The target was the Peptidase M10 serralysin C-terminal domain-containing protein from the Telluria group.

Target sequence, possibly a single domain: MADALDGGAGNDTIYGGNGNDTITGGAGSDALNGGSGNDAFRFVNFNQGADNISDFISKTDVIQVLGTGFGLQAGNAVILRTGSSTPATSGTDPQFLYNTTSGALYFDQDGEGTAHDAVQILTLIGQKTLVASDIVVVEM

Starting minibinder: SNDPKLIIKDKKGDKEDVQLIMSIFKKNVGKLSIEELKKILEEELAKRPSKWKVEADGNQLIAENTQ

Predicted starting complex, target first:
Amino acid sequence: MADALDGGAGNDTIYGGNGNDTITGGAGSDALNGGSGNDAFRFVNFNQGADNISDFISKTDVIQVLGTGFGLQAGNAVILRTGSSTPATSGTDPQFLYNTTSGALYFDQDGEGTAHDAVQILTLIGQKTLVASDIVVVEM
Amino acid sequence: SNDPKLIIKDKKGDKEDVQLIMSIFKKNVGKLSIEELKKILEEELAKRPSKWKVEADGNQLIAENTQ
């Protein structure tokens, strides 16, 4: 049995504890803690509110985004831009923008396109190291 | 791991109660069964002003204040 936790709607607090967990906060602004182990924080789409993740560890934990919800292809590397202030987009491909000072991660579905602004999907609390390989595109 | 997992549905913003639930869970997970954890949470939360429902569903412990 996969260790999957789903908060559903509302502002929830989810603690995975020991083991390798897959945590979906769901709709609302959730407080997520994977605990020990290799944990996945799963986002079905980018329009369900922004979650706080209190114990993310780069290269140990992952951020999973569903390809259909983000307009991305499973198995492809993501575009991640990082900076001490939220970076500007470059190009029109879907891309992630990470503010290393605040820990805020945004997704911009059309980059420099003018139809959509970037949307915050999460904030890393505490340790704020994030690299592109930490974000993986998955299928349902 | 088969250890219990915790979901807290705090519809009232009872931050002290949320922290109490987290503290009890973290102290006892891996040492007690989900049924024992449920019982302890019910006993401690009964001392609090807010009404909490605690359920065990498989290996997930779900605490919710309902009003």
């Amino acid at each position: 049995m996969a260790d999957a936790l789903d908060g559903g709607a509302g502002n929830d607090t989810i603690y995975g504890g020991n083991g390798n967990d897959t945590i979906t906060g769901g709709a609302g602004s959730d407080a997520l803690n994977g605990g020990s182990g290799n944990d996945a924080f799963r986002f079905v789409n980018f329009n369900q509110g922004a979650d706080n993740i209190s114990d993310f560890i780069s290269k140990t934990d992952v951020i999973q985004v569903l390809g259909t919800g983000f307009g991305l292809q499973a198995g492809n590397a993501v575009i991640l831009r990082t900076g001490s202030s939220t970076p500007a987009t470059s190009g029109t491909d879907p891309q992630f923008l990470y503010n290393t000072t605040s820990g805020a991660l945004y997704f911009d579905q059309d980059g420099e396109g003018t139809a959509h602004d970037a949307v915050q999907i999460l904030t890393l609390i505490g340790q704020k190291t994030l690299v592109a390989s930490d974000i993986v595109v998955v299928e349902m | 791991s088969n250890d219990p997992k915790l979901i807290i549905k705090d519809k009232k913003g009872d931050k002290e109660d949320v922290q109490l639930i987290m503290s009890i869970f973290k102290k006892n997970v891996g040492k007690l069964s989900i049924e024992e954890l449920k019982k302890i949470l019910e006993e401690e939360l009964a001392k609090r002003p807010s009404k909490w429902k605690v359920e065990a569903d498989g290996n997930q412990l779900i605490a919710e204040n309902t009003q």

All structures were predicted and each effect came from comparing modelled interfaces, so nothing was measured.

Step 1 was Pro4Asn + Leu6Trp + Ile7Arg, after which the binder was predicted to hold the target far more loosely. On the binder's first strand, Leu6 had paired backbones with target Tyr15 and rested against it, while Ile7 lay against target Ile14. Pro4, in the preceding loop, had only grazed target Gly16. The variant could not be placed reliably, perhaps because added bulk and charge disturbed the strand pairing.

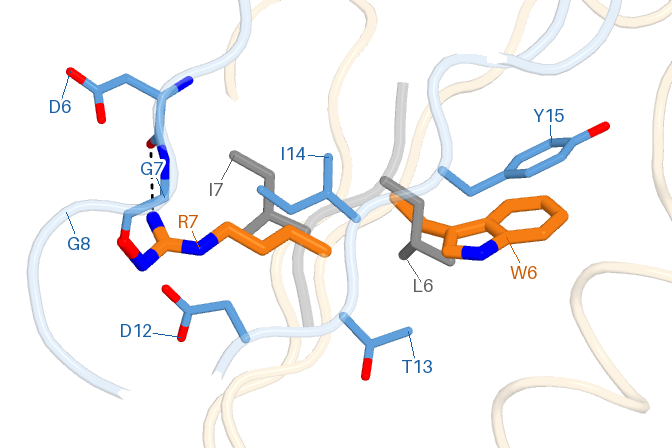
Ile7Arg and Leu6Trp near target Thr13, Ile14 and Tyr15, with old side chains gray, new ones orange and target residues blue. Each close-up shows one of several predicted models, with close polar atoms joined by dashes; the description keeps to bonds found in a majority of the models.

Step 2, Lys5His + Gln60Trp, gave a far worse predicted binder than the current lead, still the starting design. Binder Lys5 had formed a salt bridge with target Asp21 and hydrogen bonds to the target backbone at Gly16 and Asn18. Gln60, on the binder's third strand, had bonded to the backbone of target Ala4. No dependable complex emerged, possibly because the shorter, mostly neutral histidine could not stand in for lysine.

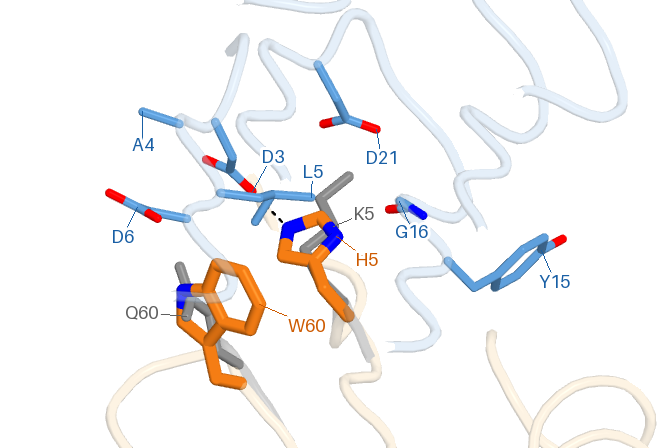
Lys5His and Gln60Trp with target Ala4, Gly16 and Asp21.

In step 3, Pro4Leu, computed affinity declined relative to the current lead. The leucine only brushed target Gly16 and Gly17. However, binder Asp3 lost its hydrogen bond to target Asn18 and approached the like-charged target Asp21, while binder Lys9 lost its bond to the backbone of target Gly7. Proline's rigidity may have kept the loop in a useful shape.

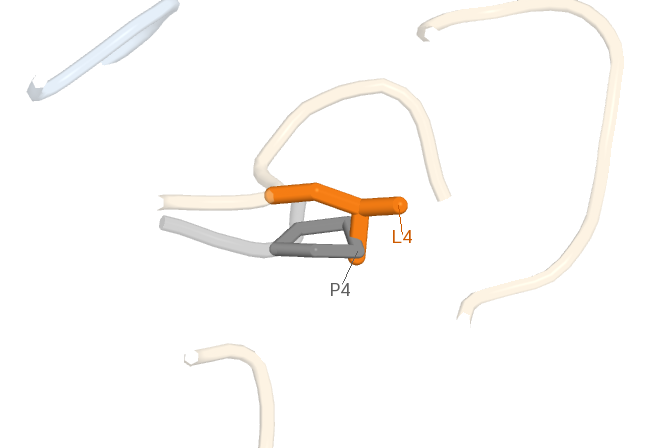
Pro4Leu, with no target residue near enough to draw.

With Val29Glu in step 4, affinity was expected to increase greatly. Val29, on the binder's first helix, had made no lasting contact, whereas the longer glutamate lay against target Tyr15 and hydrogen-bonded to it. A carboxylate suits a tyrosine hydroxyl, and this apparently outweighed the lost hydrogen bond between binder Asp3 and target Asn18. The variant became the current lead.

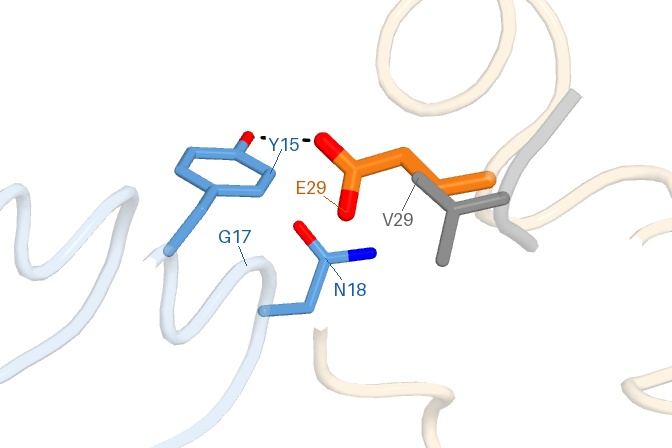
Val29Glu with target Tyr15, Gly17 and Asn18.

Once Asp3His + Glu29Thr + Gln60Trp was introduced in step 5, modelled binding became far looser. The substitutions replaced the binder side chains that had touched target Asn18 and bonded to target Tyr15 and Ala4, respectively. Threonine was probably too short to do glutamate's job, but without a credible complex the causes could not be separated.

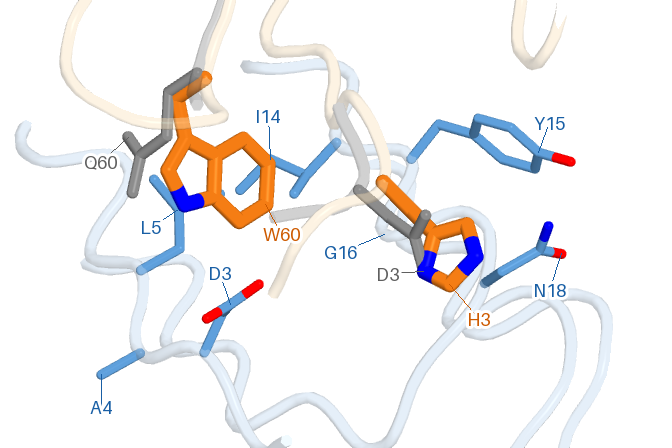
Gln60Trp and Asp3His with target Ala4, Leu5 and Asn18.

Step 6, Lys5Phe + Ile7Tyr + Lys9Arg, was predicted to be a much poorer binder than the current lead. Binder Lys5 had formed salt bridges with target Asp3 and Asp21, and binder Lys9 with target Asp12. Between them, Ile7 had sat against target Leu5 and Ile14. The variant's placement was uncertain, and an uncharged ring at the acidic site around binder position 5 was one plausible cause.

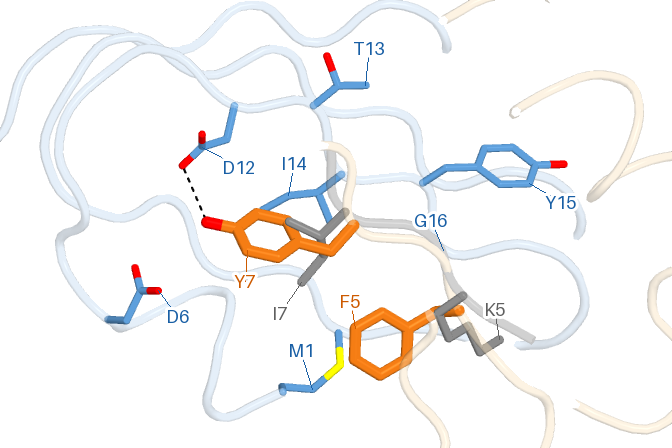
Lys5Phe and Ile7Tyr with target Ile14, Tyr15 and Gly16.

In step 7, Asp3Gly + Lys9Met + Glu29Arg, affinity in silico fell steeply, and no binding mode could be trusted. Glycine removed the side chain that had touched target Asn18, methionine lacked the charge to pair with target Asp12, and arginine reversed the charge beside target Tyr15. Any of these could have contributed.

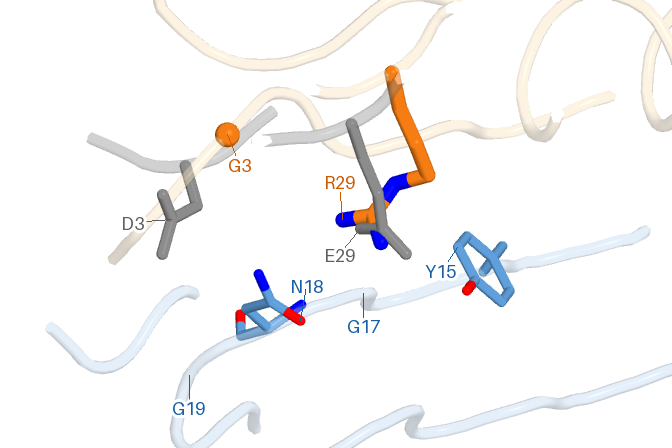
Glu29Arg and Asp3Gly with target Tyr15, Gly17 and Asn18.

With Asp3Asn + Phe25Met + Pro49Lys in step 8, affinity was expected to decrease. Binder Asn3 still touched target Asn18, Met25 on the binder's first helix still met target Tyr15, and binder loop position 49 stayed out of contact. Binder Leu6 and Glu29 even gained interactions, so the contacts did not explain the decline.

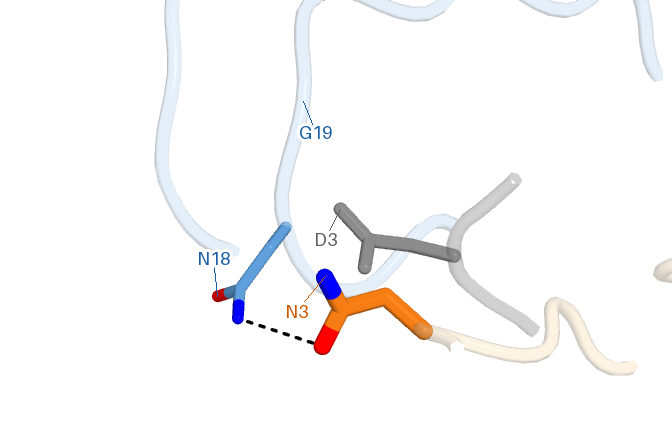
Asp3Asn with target Asn18 and Gly19.

After step 9, Asp10Pro + Glu43Lys, the binder was predicted to hold the target more tightly. In a binder loop, Pro10 skimmed target Asn11, as the aspartate had, and also target Asp12. Position 43, on the binder's second helix, made no stable contact before or after. Proline may have stiffened the loop or relieved repulsion from target Asp12, though neither substitution was tested alone. Both were carried forward.

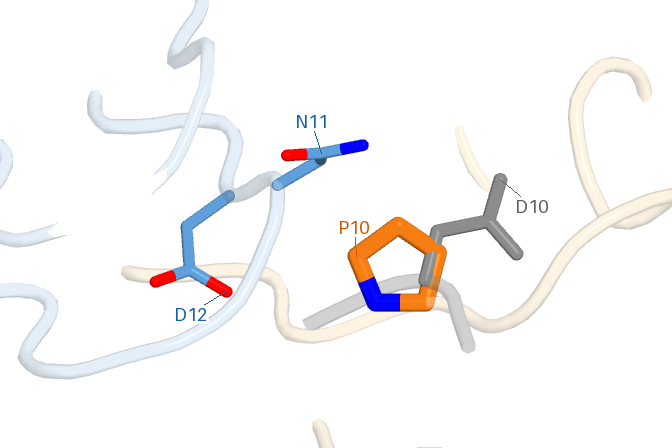
Asp10Pro with target Asn11 and Asp12.

Step 10, Leu6Asn + Lys9Leu, made a far worse modelled binder than the current lead, with no reliable position on the target. Leucine could not reproduce the salt bridge from binder Lys9 to target Asp12. Asparagine, a poor strand former, may also have weakened the backbone pairing with target Tyr15.

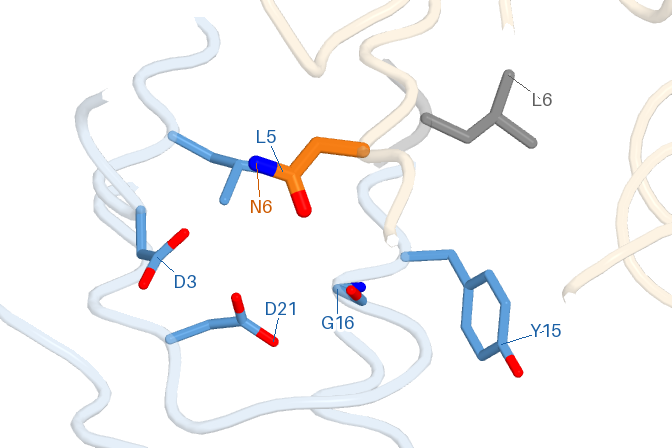
Leu6Asn, laid onto the earlier design's pose, with target Tyr15 and Gly16.

In step 11, Lys9Thr + Met22Ser, computed affinity dropped sharply. Binder Thr9 hydrogen-bonded to target Asp12, but the salt bridge and the bond to target Gly7 were gone. Ser22, on the binder's first helix, stayed against target Tyr15 and added a hydrogen bond, while binder Glu29 lost its hold on that tyrosine. The new bonds seemed poor compensation.

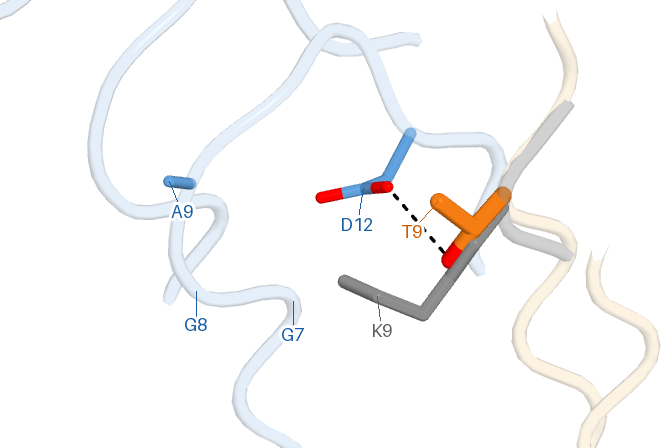
Lys9Thr with target Gly7, Ala9 and Asp12.

With Leu6Val + Lys9Trp in step 12, affinity was expected to decrease greatly. Binder Val6 kept the backbone pairing with target Tyr15 and also leaned on that residue. Binder Trp9 retained the bond to target Gly7 but merely lay against target Asp12. Binder Glu29 gained contacts with target Gly17 and Asn18, leaving the missing salt bridge as the likeliest cost.

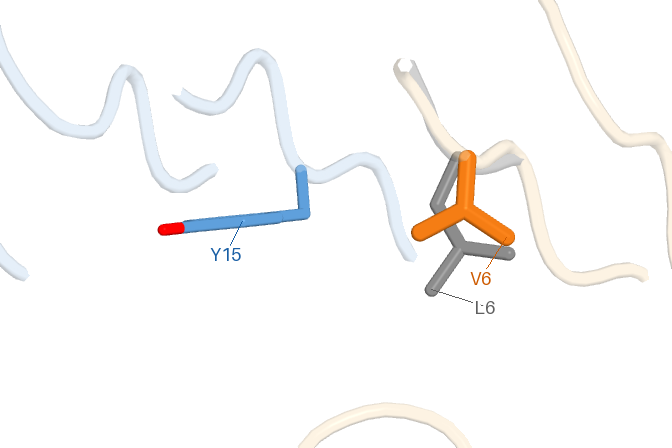
Leu6Val with target Tyr15.

Once Asn59Phe was made in step 13, predicted binding loosened. Asn59, in a binder loop, had lightly touched target Asp3, whereas phenylalanine found no steady partner. A polar amide probably suited that acidic neighbor better, although so faint a contact was thin evidence.

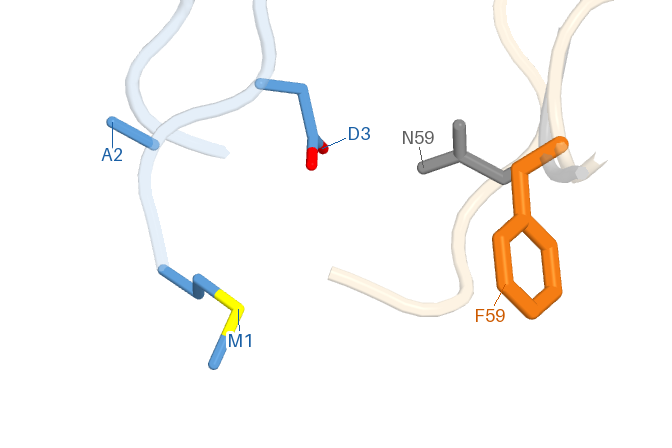
Asn59Phe with target Met1, Ala2 and Asp3.

Step 14, Lys5Trp + Met22Phe, yielded a much weaker predicted binder than the current lead, without a convincing bound arrangement. Tryptophan lacked the charged tip with which binder Lys5 had engaged target Asp21 and the nearby backbone. Phenylalanine may also have crowded target Tyr15, where the flexible binder Met22 had rested.

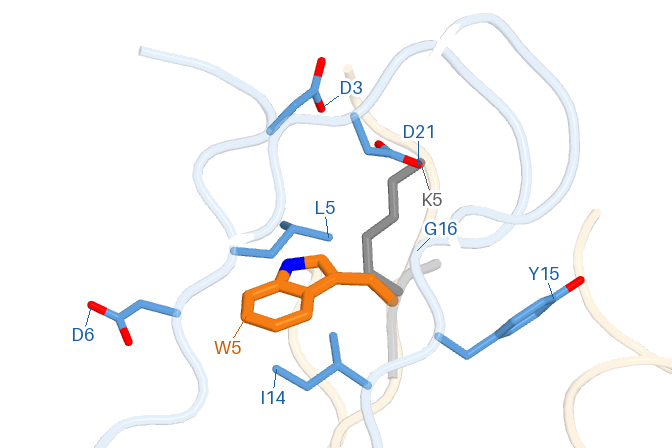
Lys5Trp with target Asp3, Leu5, Gly16 and Asp21.

In step 15, Glu29Gln, affinity in silico declined. Binder Gln29 touched and hydrogen-bonded to target Tyr15 just as glutamate had. Since the side chains are nearly the same shape, the difference probably lay in the charge, a carboxylate being the stronger hydrogen-bond acceptor.

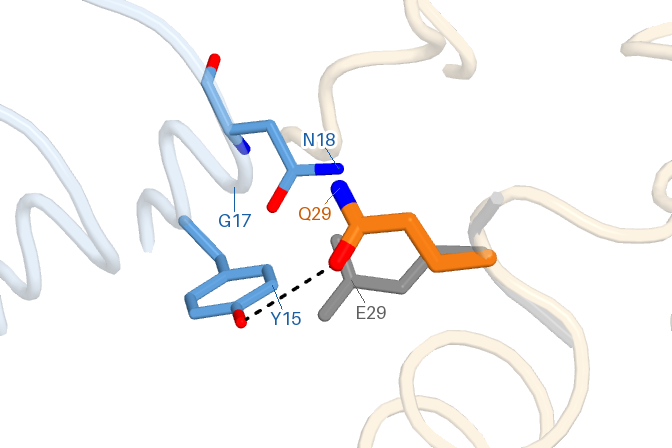
Glu29Gln with target Tyr15, Gly17 and Asn18.

With Ser23Asp + Gly30Asp + Gln60Ile in step 16, affinity was expected to increase. On the binder's first helix, Asp30 hydrogen-bonded to target Asn18 where glycine had made no lasting contact, while position 23 remained unengaged. Binder Ile60 gave up the bond to target Ala4 and only grazed it and target Leu5. Elsewhere, binder Ser1 gained a bond to target Asp3, and binder Lys9 to the backbone of target Ala9. The new bonds plausibly outweighed the loss, though no single substitution could be credited. This became the current lead.

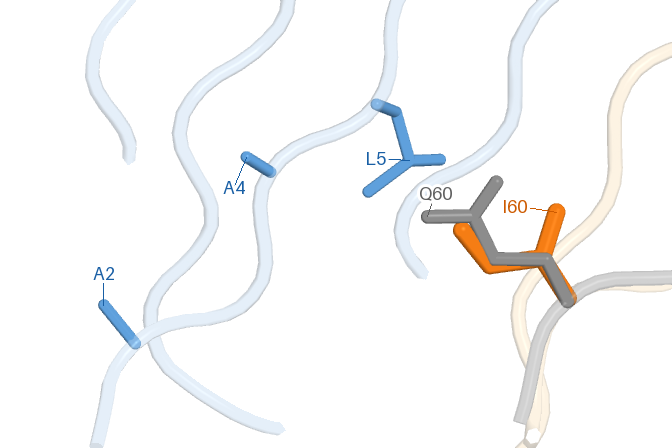
Gln60Ile with target Ala2, Ala4 and Leu5.

After step 17, Lys9Glu + Lys26Arg, the modelled binder held the target more loosely. Binder Arg26 lay against target Tyr15 as the lysine had. Binder Glu9, however, lost the bonds to target Gly7 and Ala9 and set a negative charge beside target Asp12. Turning a salt bridge into repulsion was the more likely cause.

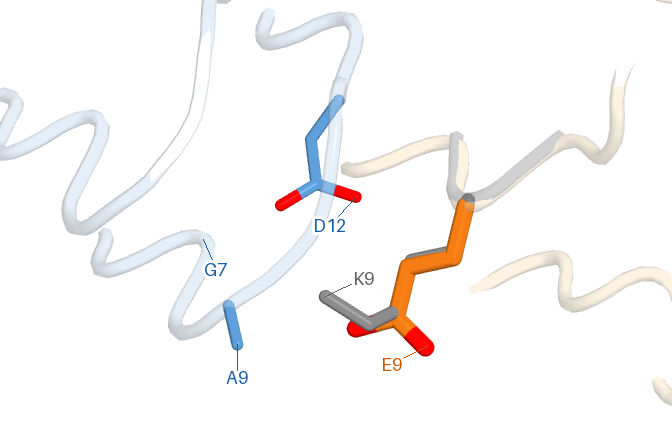
Lys9Glu with target Gly7, Ala9 and Asp12.

Step 18, Val18Met + Asp30Tyr, produced a far worse predicted binder than the current lead. Val18, on the binder's first helix, had sat against target Thr13, which methionine scarcely touched. Binder Tyr30 kept a hydrogen bond to target Asn18 and added packing there. Looser packing at binder position 18 or the lost charge may have mattered, but the contacts did not explain so large a drop.

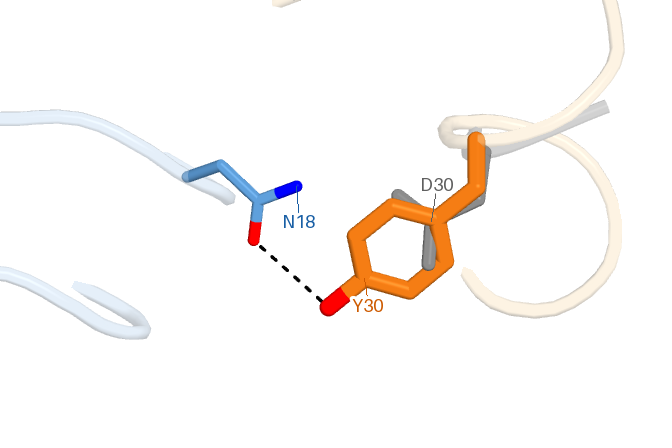
Asp30Tyr with target Asn18.

The best design was that of step 16, which carried Asp10Pro + Ser23Asp + Val29Glu + Gly30Asp + Glu43Lys + Gln60Ile. Its interface was modelled with confidence, and it was predicted to bind far better than the starting design.

Final sequence: SNDPKLIIKPKKGDKEDVQLIMDIFKKNEDKLSIEELKKILEKELAKRPSKWKVEADGNILIAENTQ

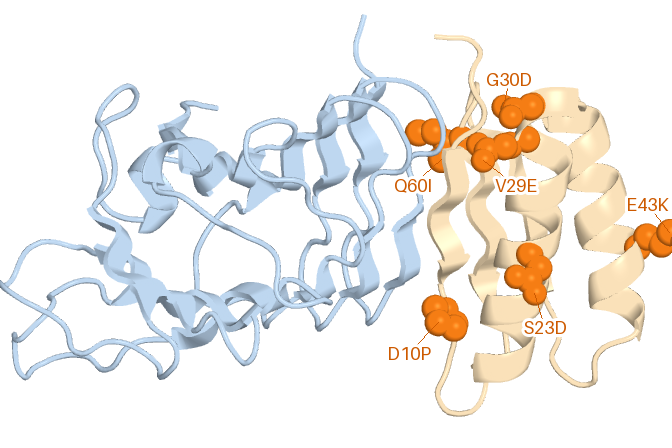
The final complex, with the target pale blue, the binder pale orange and side chains that differ from the start as orange spheres.

Overall, the predictions favored a binder strand whose Leu6 and Ile8 paired backbones with target Tyr15 and Thr13, with the hydrophobic binder Ile7 against target Leu5 and Ile14. Lysines flanked this stretch, binder Lys5 meeting target Asp3 and Asp21 and binder Lys9 meeting target Asp12, each also bonding to the target backbone. Every variant that replaced either fared worse, although all carried other substitutions too.

On the binder's first helix, the predictions favored Met22, Phe25 and Lys26 around target Tyr15 and, most clearly, a glutamate at position 29, which outperformed both valine and glutamine. Binder Pro4 and the polar Asn59 were also supported by single substitutions, whereas Pro10, the compact Val18 and the acidic Asp30 were supported only in combinations. The predictions argued against aromatic replacements for binder Lys5, lost or reversed charge at binder positions 9 and 29, and bulkier residues in the middle of the paired strand.